# Reshaping a minibinder against a Flavobacterium response regulator

The surface this binder covers, on a response regulator from Flavobacterium, comprises a helix near the target's N-terminus, an exposed strand edge, and a proline-containing loop leading into the last helix. Two helices of the 91-residue binder lay against the first helix and the loop, while its tail paired with the strand. Every structure and binding outcome here was computed, and none was measured.

Target sequence: MEKDYKAFIIEDDEIAKSIINNILKSNLRVSSSEFYTNGLLALEKLKTLISKNEKPPNFIILDFDMPMVNGLEFLQNIKHLEGINQIPVFMNSASIEHHQYRICLNYENVKGSFSKPFTAQSLHIILEYIESNKKL

Starting binder: NLKEEIEELLKEAEELLNELASGDYKNFDKSKEDMKAFEKVYDELIDDMSEKQQEKFKKYVETFGKLEEFIIKRIENGDDDDDDPNLIYIR

Predicted structure:
């Protein structure tokens, strides 16, 4: 089967990165993945992709619990990036009790949310979502 | 040496977590025994671990507990590829 999905992962926790990386590498439909320790680094890469007219990721996994840039600030910034503002974002969070977490769910890019830890089942659901939307 | 023992403890715990997160539950009961053994070794090595290494192992124990809850729920609800106990929301 064809493998063509590109992922950005915004995560600063080492075990979370290890788990996500191993899951993505084991999936035949994911052709590349790039990890960023905070939202600012991911934003700079997205801006570079736009300026070079290069293909963006097919989806983004966003860790909401990051200490340097919260998920709300990242979502606010990508909202204004023409050509990128339609990329589906899937949140991965240790706690859903934060008010900012609930605010993030209202952003159009946010298509789903999972509690930590990320699992192979989480990726399965993400890819099924993307394939359903791409077929139409 | 102690440095190698600490790194091996952290490596083995990480490998266990990756196995469980990937969906391989066949050895789940053994994984509980393995984590208990890792915690005993941690207790023996804690005074020789850096603060960063201690925080890393505590994170591994926390992650195991969450995977345990996830796996128990999957077993209770059947092993359905479209069912994810960690799924909170999908639009």
């Amino acid at each position: 089967m064809e493998k063509d999905y590109k992922a950005f992962i915004i995560e600063d926790d080492e075990i979370a990165k290890s788990i996500i990386n191993n899951i993505l590498k084991s999936n035949l439909r994911v052709s590349s993945s790039e990890f960023y320790t905070n939202g600012l680094l991911a934003l700079e890469k997205l801006k570079t992709l736009i300026s070079k007219n290069e293909k963006p990721p097919n989806f983004i996994i966003l860790d909401f619990d990051m200490p340097m840039v919260n998920g709300l600030e990242f979502l606010q910034n990508i909202k204004h990036l023409e050509g990128i503002n339609q990329i589906p974002v899937f949140m991965n969070s240790a706690s859903i009790e934060h008010h900012q977490y609930r605010i993030c769910l209202n952003y159009e890019n946010v298509k789903g949310s999972f509690s930590k830890p990320f699992t192979a089942q989480s990726l399965h659901i993400i890819l099924e979502y993307i394939e359903s939307n791409k077929k139409l | 040496n102690l440095k190698e023992e600490i790194e091996e403890l952290l490596k083995e715990a990480e490998e266990l977590l990756n196995e469980l997160a990937s969906g391989d539950y066949k050895n789940f009961d053994k994984s509980k025994e393995d984590m208990k053994a890792f915690e005993k070794v941690y207790d023996e090595l804690i005074d020789d671990m850096s603060e960063k290494q201690q925080e890393k192992f505590k994170k591994y124990v926390e992650t195991f507990g969450k995977l345990e809850e996830f796996i128990i729920k999957r077993i209770e609800n059947g092993d359905d590829d479209d069912d994810d106990p960690n799924l909170i929301y999908i639009r």

## Round 1: L17I

L17, in the binder's first helix, packed against target I15. The modeled complex suggested that L17I left binding about the same as the starting design's, and it was not kept. Isoleucine touched target I19 instead, apparently trading one hydrophobic contact for a comparable one.

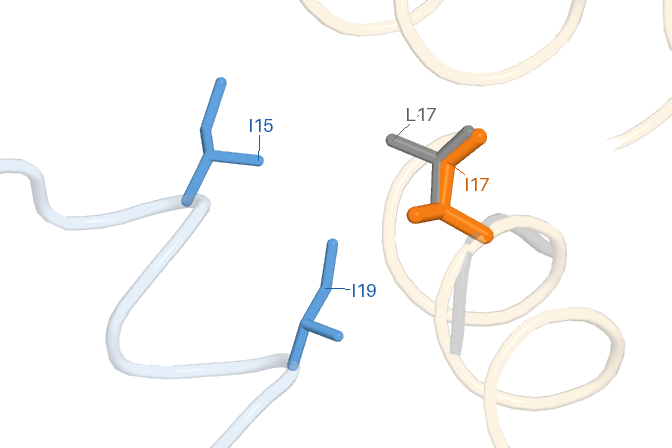
L17I beside target I15 and I19, with the old side chain gray, the new one orange and target residues blue. These views use one predicted model apiece and draw its polar contacts as dashes; only those that persist from model to model count as bonds in the text.

## Round 2: R74S

R74, in the binder's third helix, packed against target Q121 and hydrogen-bonded to it. With R74S, the target was predicted to be held far more weakly, so arginine stayed. Serine hardly reached Q121, suggesting that this position needed a long side chain.

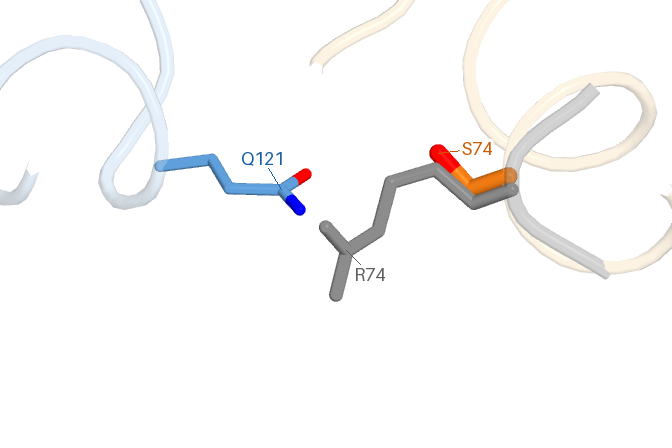
R74S with target Q121.

## Round 3: L17V+A21I

Binder L17 touched target I15, while binder A21 packed on target I19 and made a backbone hydrogen bond with target A120. The L17V+A21I variant's predicted affinity sank far below the running best's, and it was discarded. The binder could not be placed reliably. Isoleucine may have crowded alanine's close approach, but valine's shorter reach could also have been responsible.

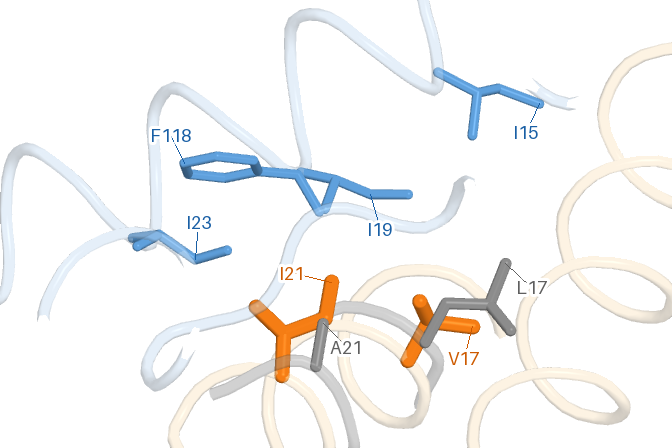
L17V+A21I with target I15, I19, I23 and F118.

## Round 4: L67G

L67, in the binder's third helix, rested against target P117. The computed outcome of L67G was a greatly destabilized complex, and leucine remained. No dependable binding arrangement emerged. Glycine removes the side chain and favors helices poorly, either of which could have mattered.

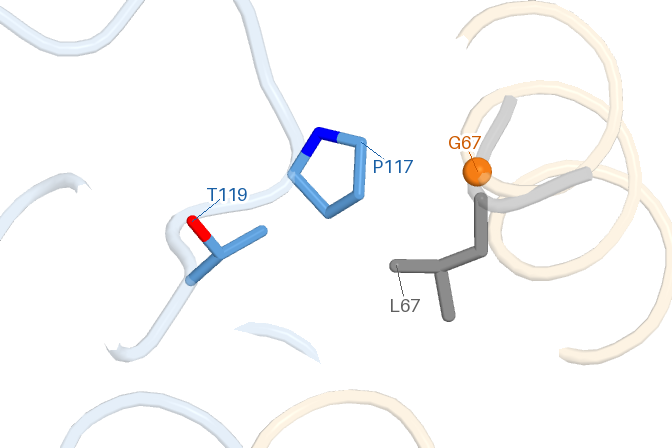
L67G, overlaid on the earlier design's pose, with target P117 and T119.

## Round 5: L67I

L67I replaced the same leucine on target P117 with its isomer. The predicted binding verdict was much worse, and the substitution was dropped. The binder's placement was again uncertain. Isoleucine is equally hydrophobic but branches next to the backbone, so shape probably mattered.

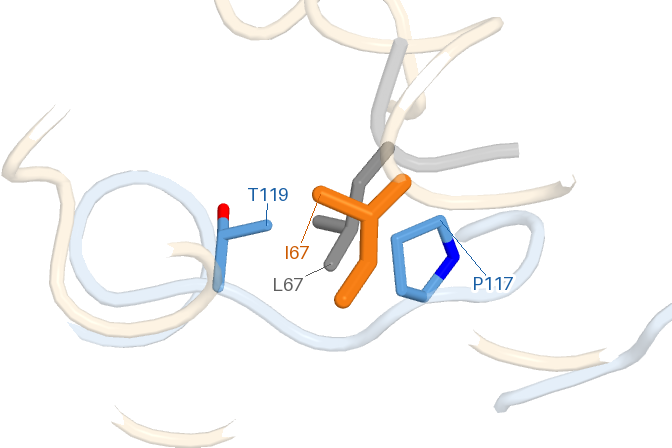
L67I with target P117 and T119.

## Round 6: L67M

L67M offered target P117 a flexible, unbranched side chain in place of leucine. The model suggested that this loosened binding greatly, so it was not kept. With no trustworthy pose to inspect, the cause remained uncertain, but all three replacements pointed to a snug fit for leucine.

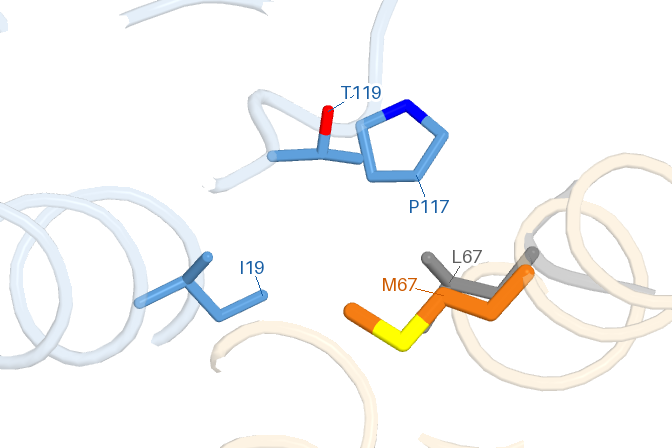
L67M with target I19, P117 and T119.

## Round 7: D83Y+R91K

In the binder's tail, D83 only grazed target Q121. The terminal R91 hydrogen-bonded to the backbones of target L105, V110 and K111, and packed near K111's like charge. With D83Y+R91K, the target was expected to be held more tightly, and this became the running best.

Y83 still only grazed Q121. K91 kept the K111 contacts but lost the other bonds, and binder D84 lost its bonds to target S122. These contacts did not explain the gain, and neither substitution could be credited alone.

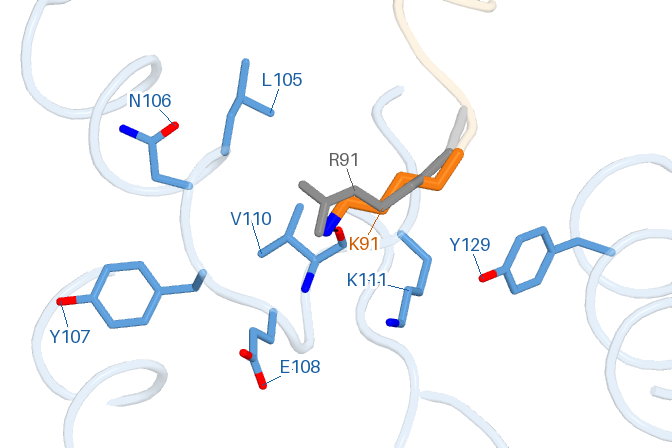
R91K with nearby target residues including L105, V110 and K111.

## Round 8: Y89H

Y89, in the binder's strand, packed on target K111 and G112 and paired through its backbone with target S113. The Y89H variant's predicted affinity stayed about level, so tyrosine remained. Histidine lost the packing but kept the pairing. Binder K91 gained contacts with target L105, Y107 and V110, perhaps compensating.

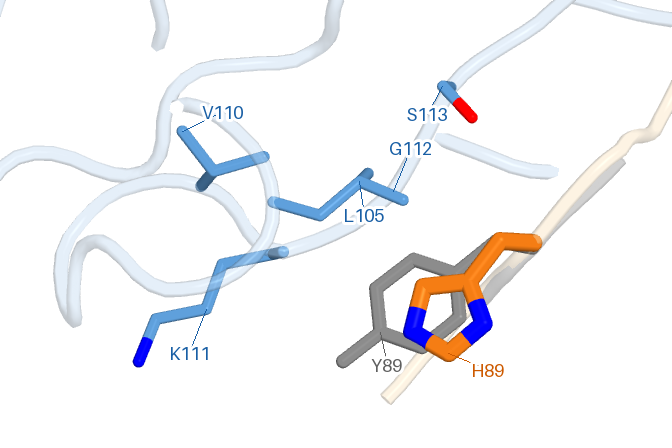
Y89H with target L105, V110, K111, G112 and S113.

## Round 9: E14Q

Binder E14, in the first helix, packed on target I15 and hydrogen-bonded to target S18. The computed outcome of E14Q was a more stable complex, making it the running best. Glutamine packed on both residues and bonded to the backbone of I15. Its amide can donate hydrogen bonds, unlike charged glutamate, and neutrality may have suited a site near the target's acidic D13 and E14.

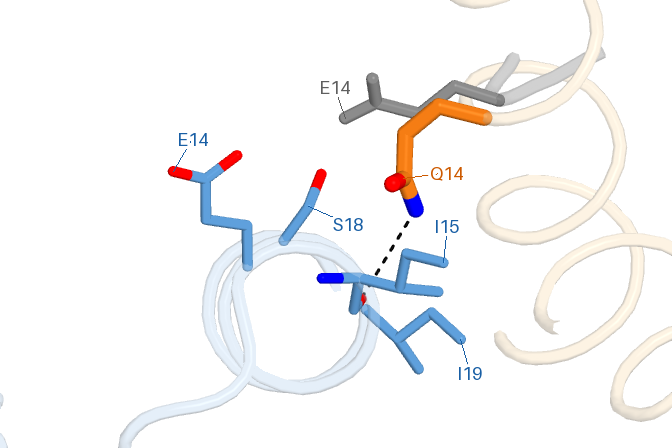
Binder E14Q with target E14, I15, S18 and I19.

## Round 10: F70I

F70, in the binder's third helix, lay against target T119 and Q121. The predicted binding verdict for F70I was steady, and phenylalanine stayed. Isoleucine packed on target P117 instead, while several hydrogen bonds shifted elsewhere. An aromatic ring therefore seemed unnecessary.

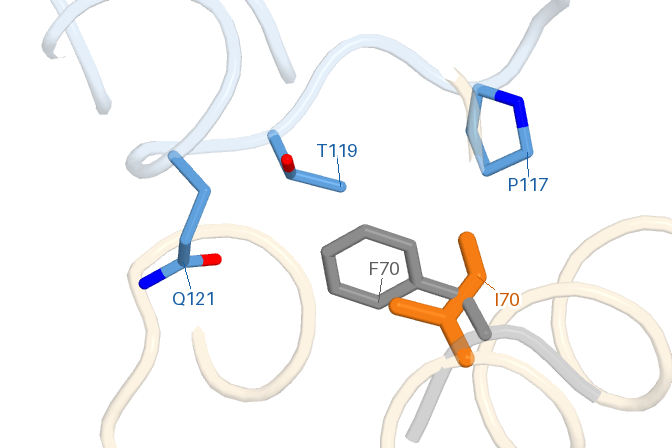
F70I with target P117, T119 and Q121.

## Round 11: S22M+D24N+I88K

Binder S22 brushed target N22, I23 and A120, and binder D24 had no lasting contact. Binder I88 packed on target I96, S113, F114 and S115. The modeled complex suggested that S22M+D24N+I88K tightened binding, and all three were carried forward.

M22 packed on target N22, I23 and S26, while N24 remained uninvolved. K88 retained packing on I96 and S115 and backbone pairing with S113. Nearby, binder D84 gained contact with target F114, and binder L87 with target I125. Methionine's longer nonpolar reach was a plausible contributor, though it was not tested alone.

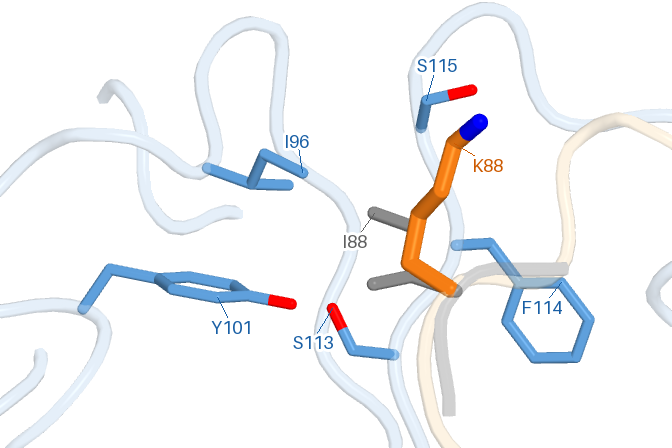
I88K with target I96, Y101, S113, F114 and S115.

## Round 12: Y60L+D82S

Y60, in the binder's third helix, packed on target I15, and D82, in its tail, skimmed target Q121 and H124. With Y60L+D82S, the target was predicted to be held about equally tightly, so neither was adopted. Leucine still covered I15, apparently well enough, and serine scarcely touched Q121. Binder R74 lost its hydrogen bond to Q121 at no evident cost.

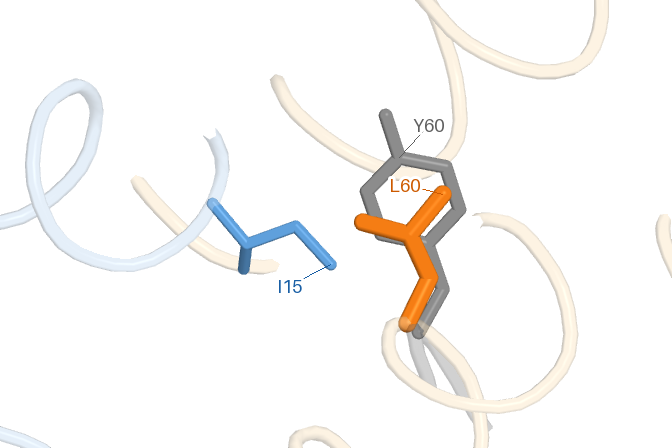
Y60L with target I15.

## Round 13: D84S+N86Y+K88T

Binder D84 packed on target F114, Q121 and I125. Binder N86 hydrogen-bonded to target S115 and the backbone of P117, and binder K88 lay against target I96 and S115. The D84S+N86Y+K88T variant's computed affinity fell far below the running best's, and it was discarded. No reliable complex was modeled. Losing asparagine's compact hydrogen-bonding group may have disrupted the tail, but the shorter side chains on either side were also suspects.

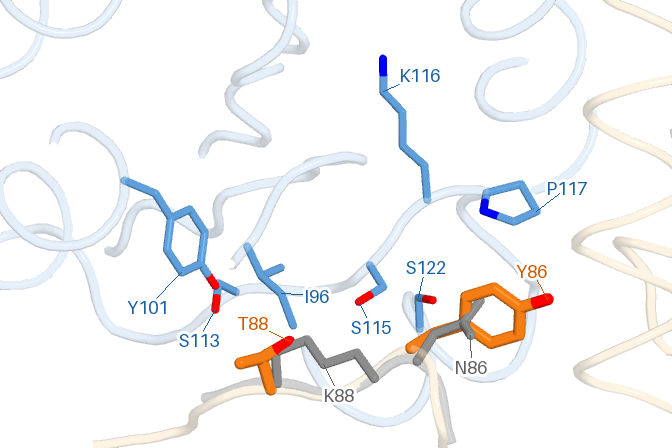
N86Y+K88T with nearby target residues including I96, S113, S115 and P117.

## Round 14: D82S

This round changed only binder D82, at the fringe of target Q121 and H124. The predicted outcome of D82S was an essentially unchanged complex, and aspartate stayed. Serine made no persistent contact, suggesting a peripheral position. Binder R74's hydrogen bond vanished again, so that bond alone probably did not explain round 2.

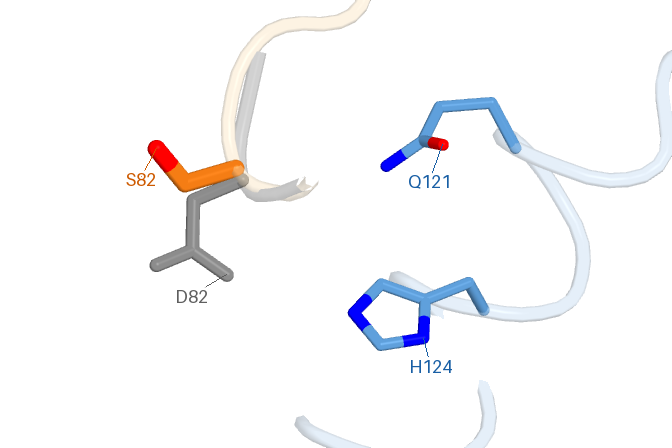
D82S with target Q121 and H124.

## Round 15: D81P+D82S

Binder D81 hydrogen-bonded through its backbone to target Q121, beside the lightly engaged D82. The computed binding verdict for D81P+D82S was steady, and the pair was not kept. Proline preserved the bond, presumably because it still offered a backbone carbonyl, while serine stayed clear of the target.

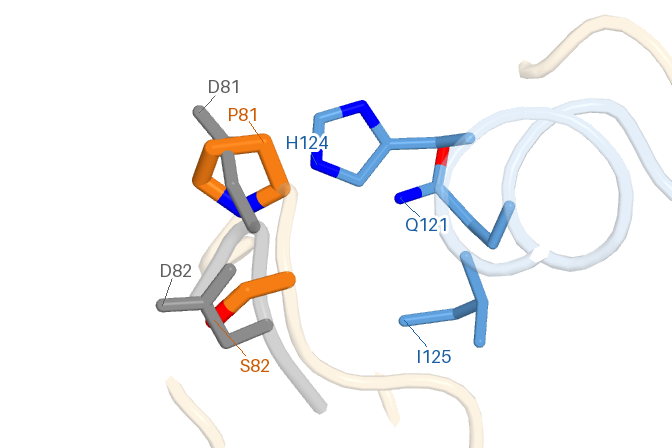
D81P+D82S with target Q121, H124 and I125.

## Round 16: N18F+M22S+K91R

Binder N18 hydrogen-bonded to target S18 and packed on I19 and N22. Binder M22 lay against target N22, I23 and S26, and binder K91 against target K111. The modeled complex suggested that N18F+M22S+K91R loosened binding, so the running best stood.

F18 packed but could not form asparagine's hydrogen bond, and S22 exchanged methionine's packing for a bond to target N22. Binder Q14 also lost its contacts with target I15. R91 gained bonds to target L105 and Y129, which may have been outweighed by those losses. No single substitution could be blamed.

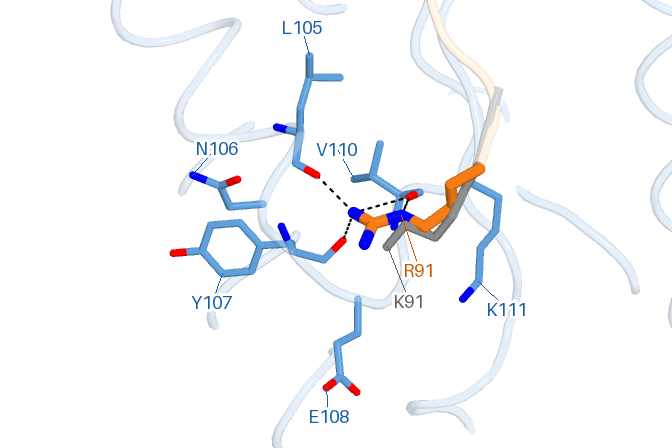
K91R with nearby target residues including L105, V110 and K111.

## Round 17: Y25P+D81P+D82S

Binder loop residue Y25 had no regular target contact, D81 bonded to target Q121 through its backbone, and D82 grazed target Q121 and H124. With Y25P+D81P+D82S, the target was expected to be held about as tightly as before, and the variant was not adopted. P25 stayed uninvolved, P81 kept the bond and S82 made only glancing contacts, consistent with these side chains contributing little.

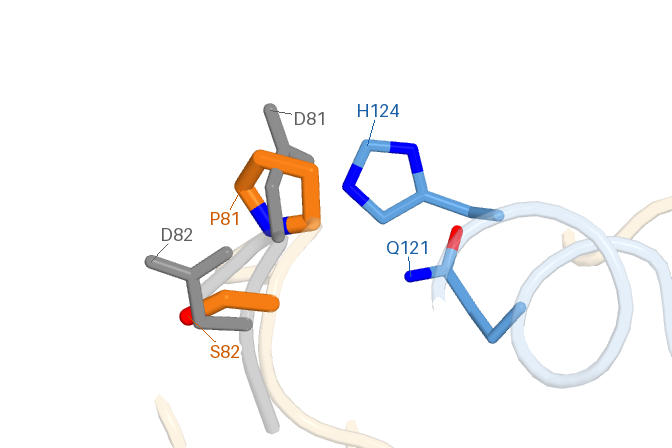
D81P+D82S with target Q121 and H124.

## The final design

The best design came from round 11 and carried E14Q+S22M+D24N+D83Y+I88K+R91K. It was predicted to bind far better than the start, with a confidently modeled interface.

Final binder: NLKEEIEELLKEAQELLNELAMGNYKNFDKSKEDMKAFEKVYDELIDDMSEKQQEKFKKYVETFGKLEEFIIKRIENGDDDDYDPNLKYIK

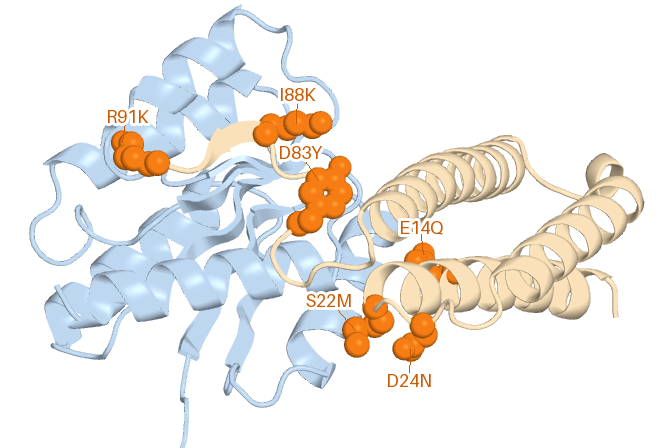
The final complex, with the target pale blue, the binder pale orange and side chains that differ from the start shown as orange spheres.

## What this target wants

Along the target's first helix, the predictions favored neutral glutamine at binder position 14 and nonpolar cover for target I15, where tyrosine or leucine served at binder position 60. The best design also had hydrogen-bonding N18, small A21 and long, nonpolar M22, although these were only tested in combinations.

At target P117 and Q121, the predictions favored leucine specifically at binder position 67 and long arginine at 74. Position 70 accepted either hydrophobic side chain tried.

Along target K111 to S115, the modeled interface relied on backbone pairing with the binder's tail, supported by N86's hydrogen bonds and packing from D84, L87 and K88. Binder positions 25, 81 and 82 appeared tolerant.

The predictions argued against glycine, isoleucine or methionine at binder position 67, serine at 74, and the combinations L17V+A21I, D84S+N86Y+K88T and N18F+M22S+K91R.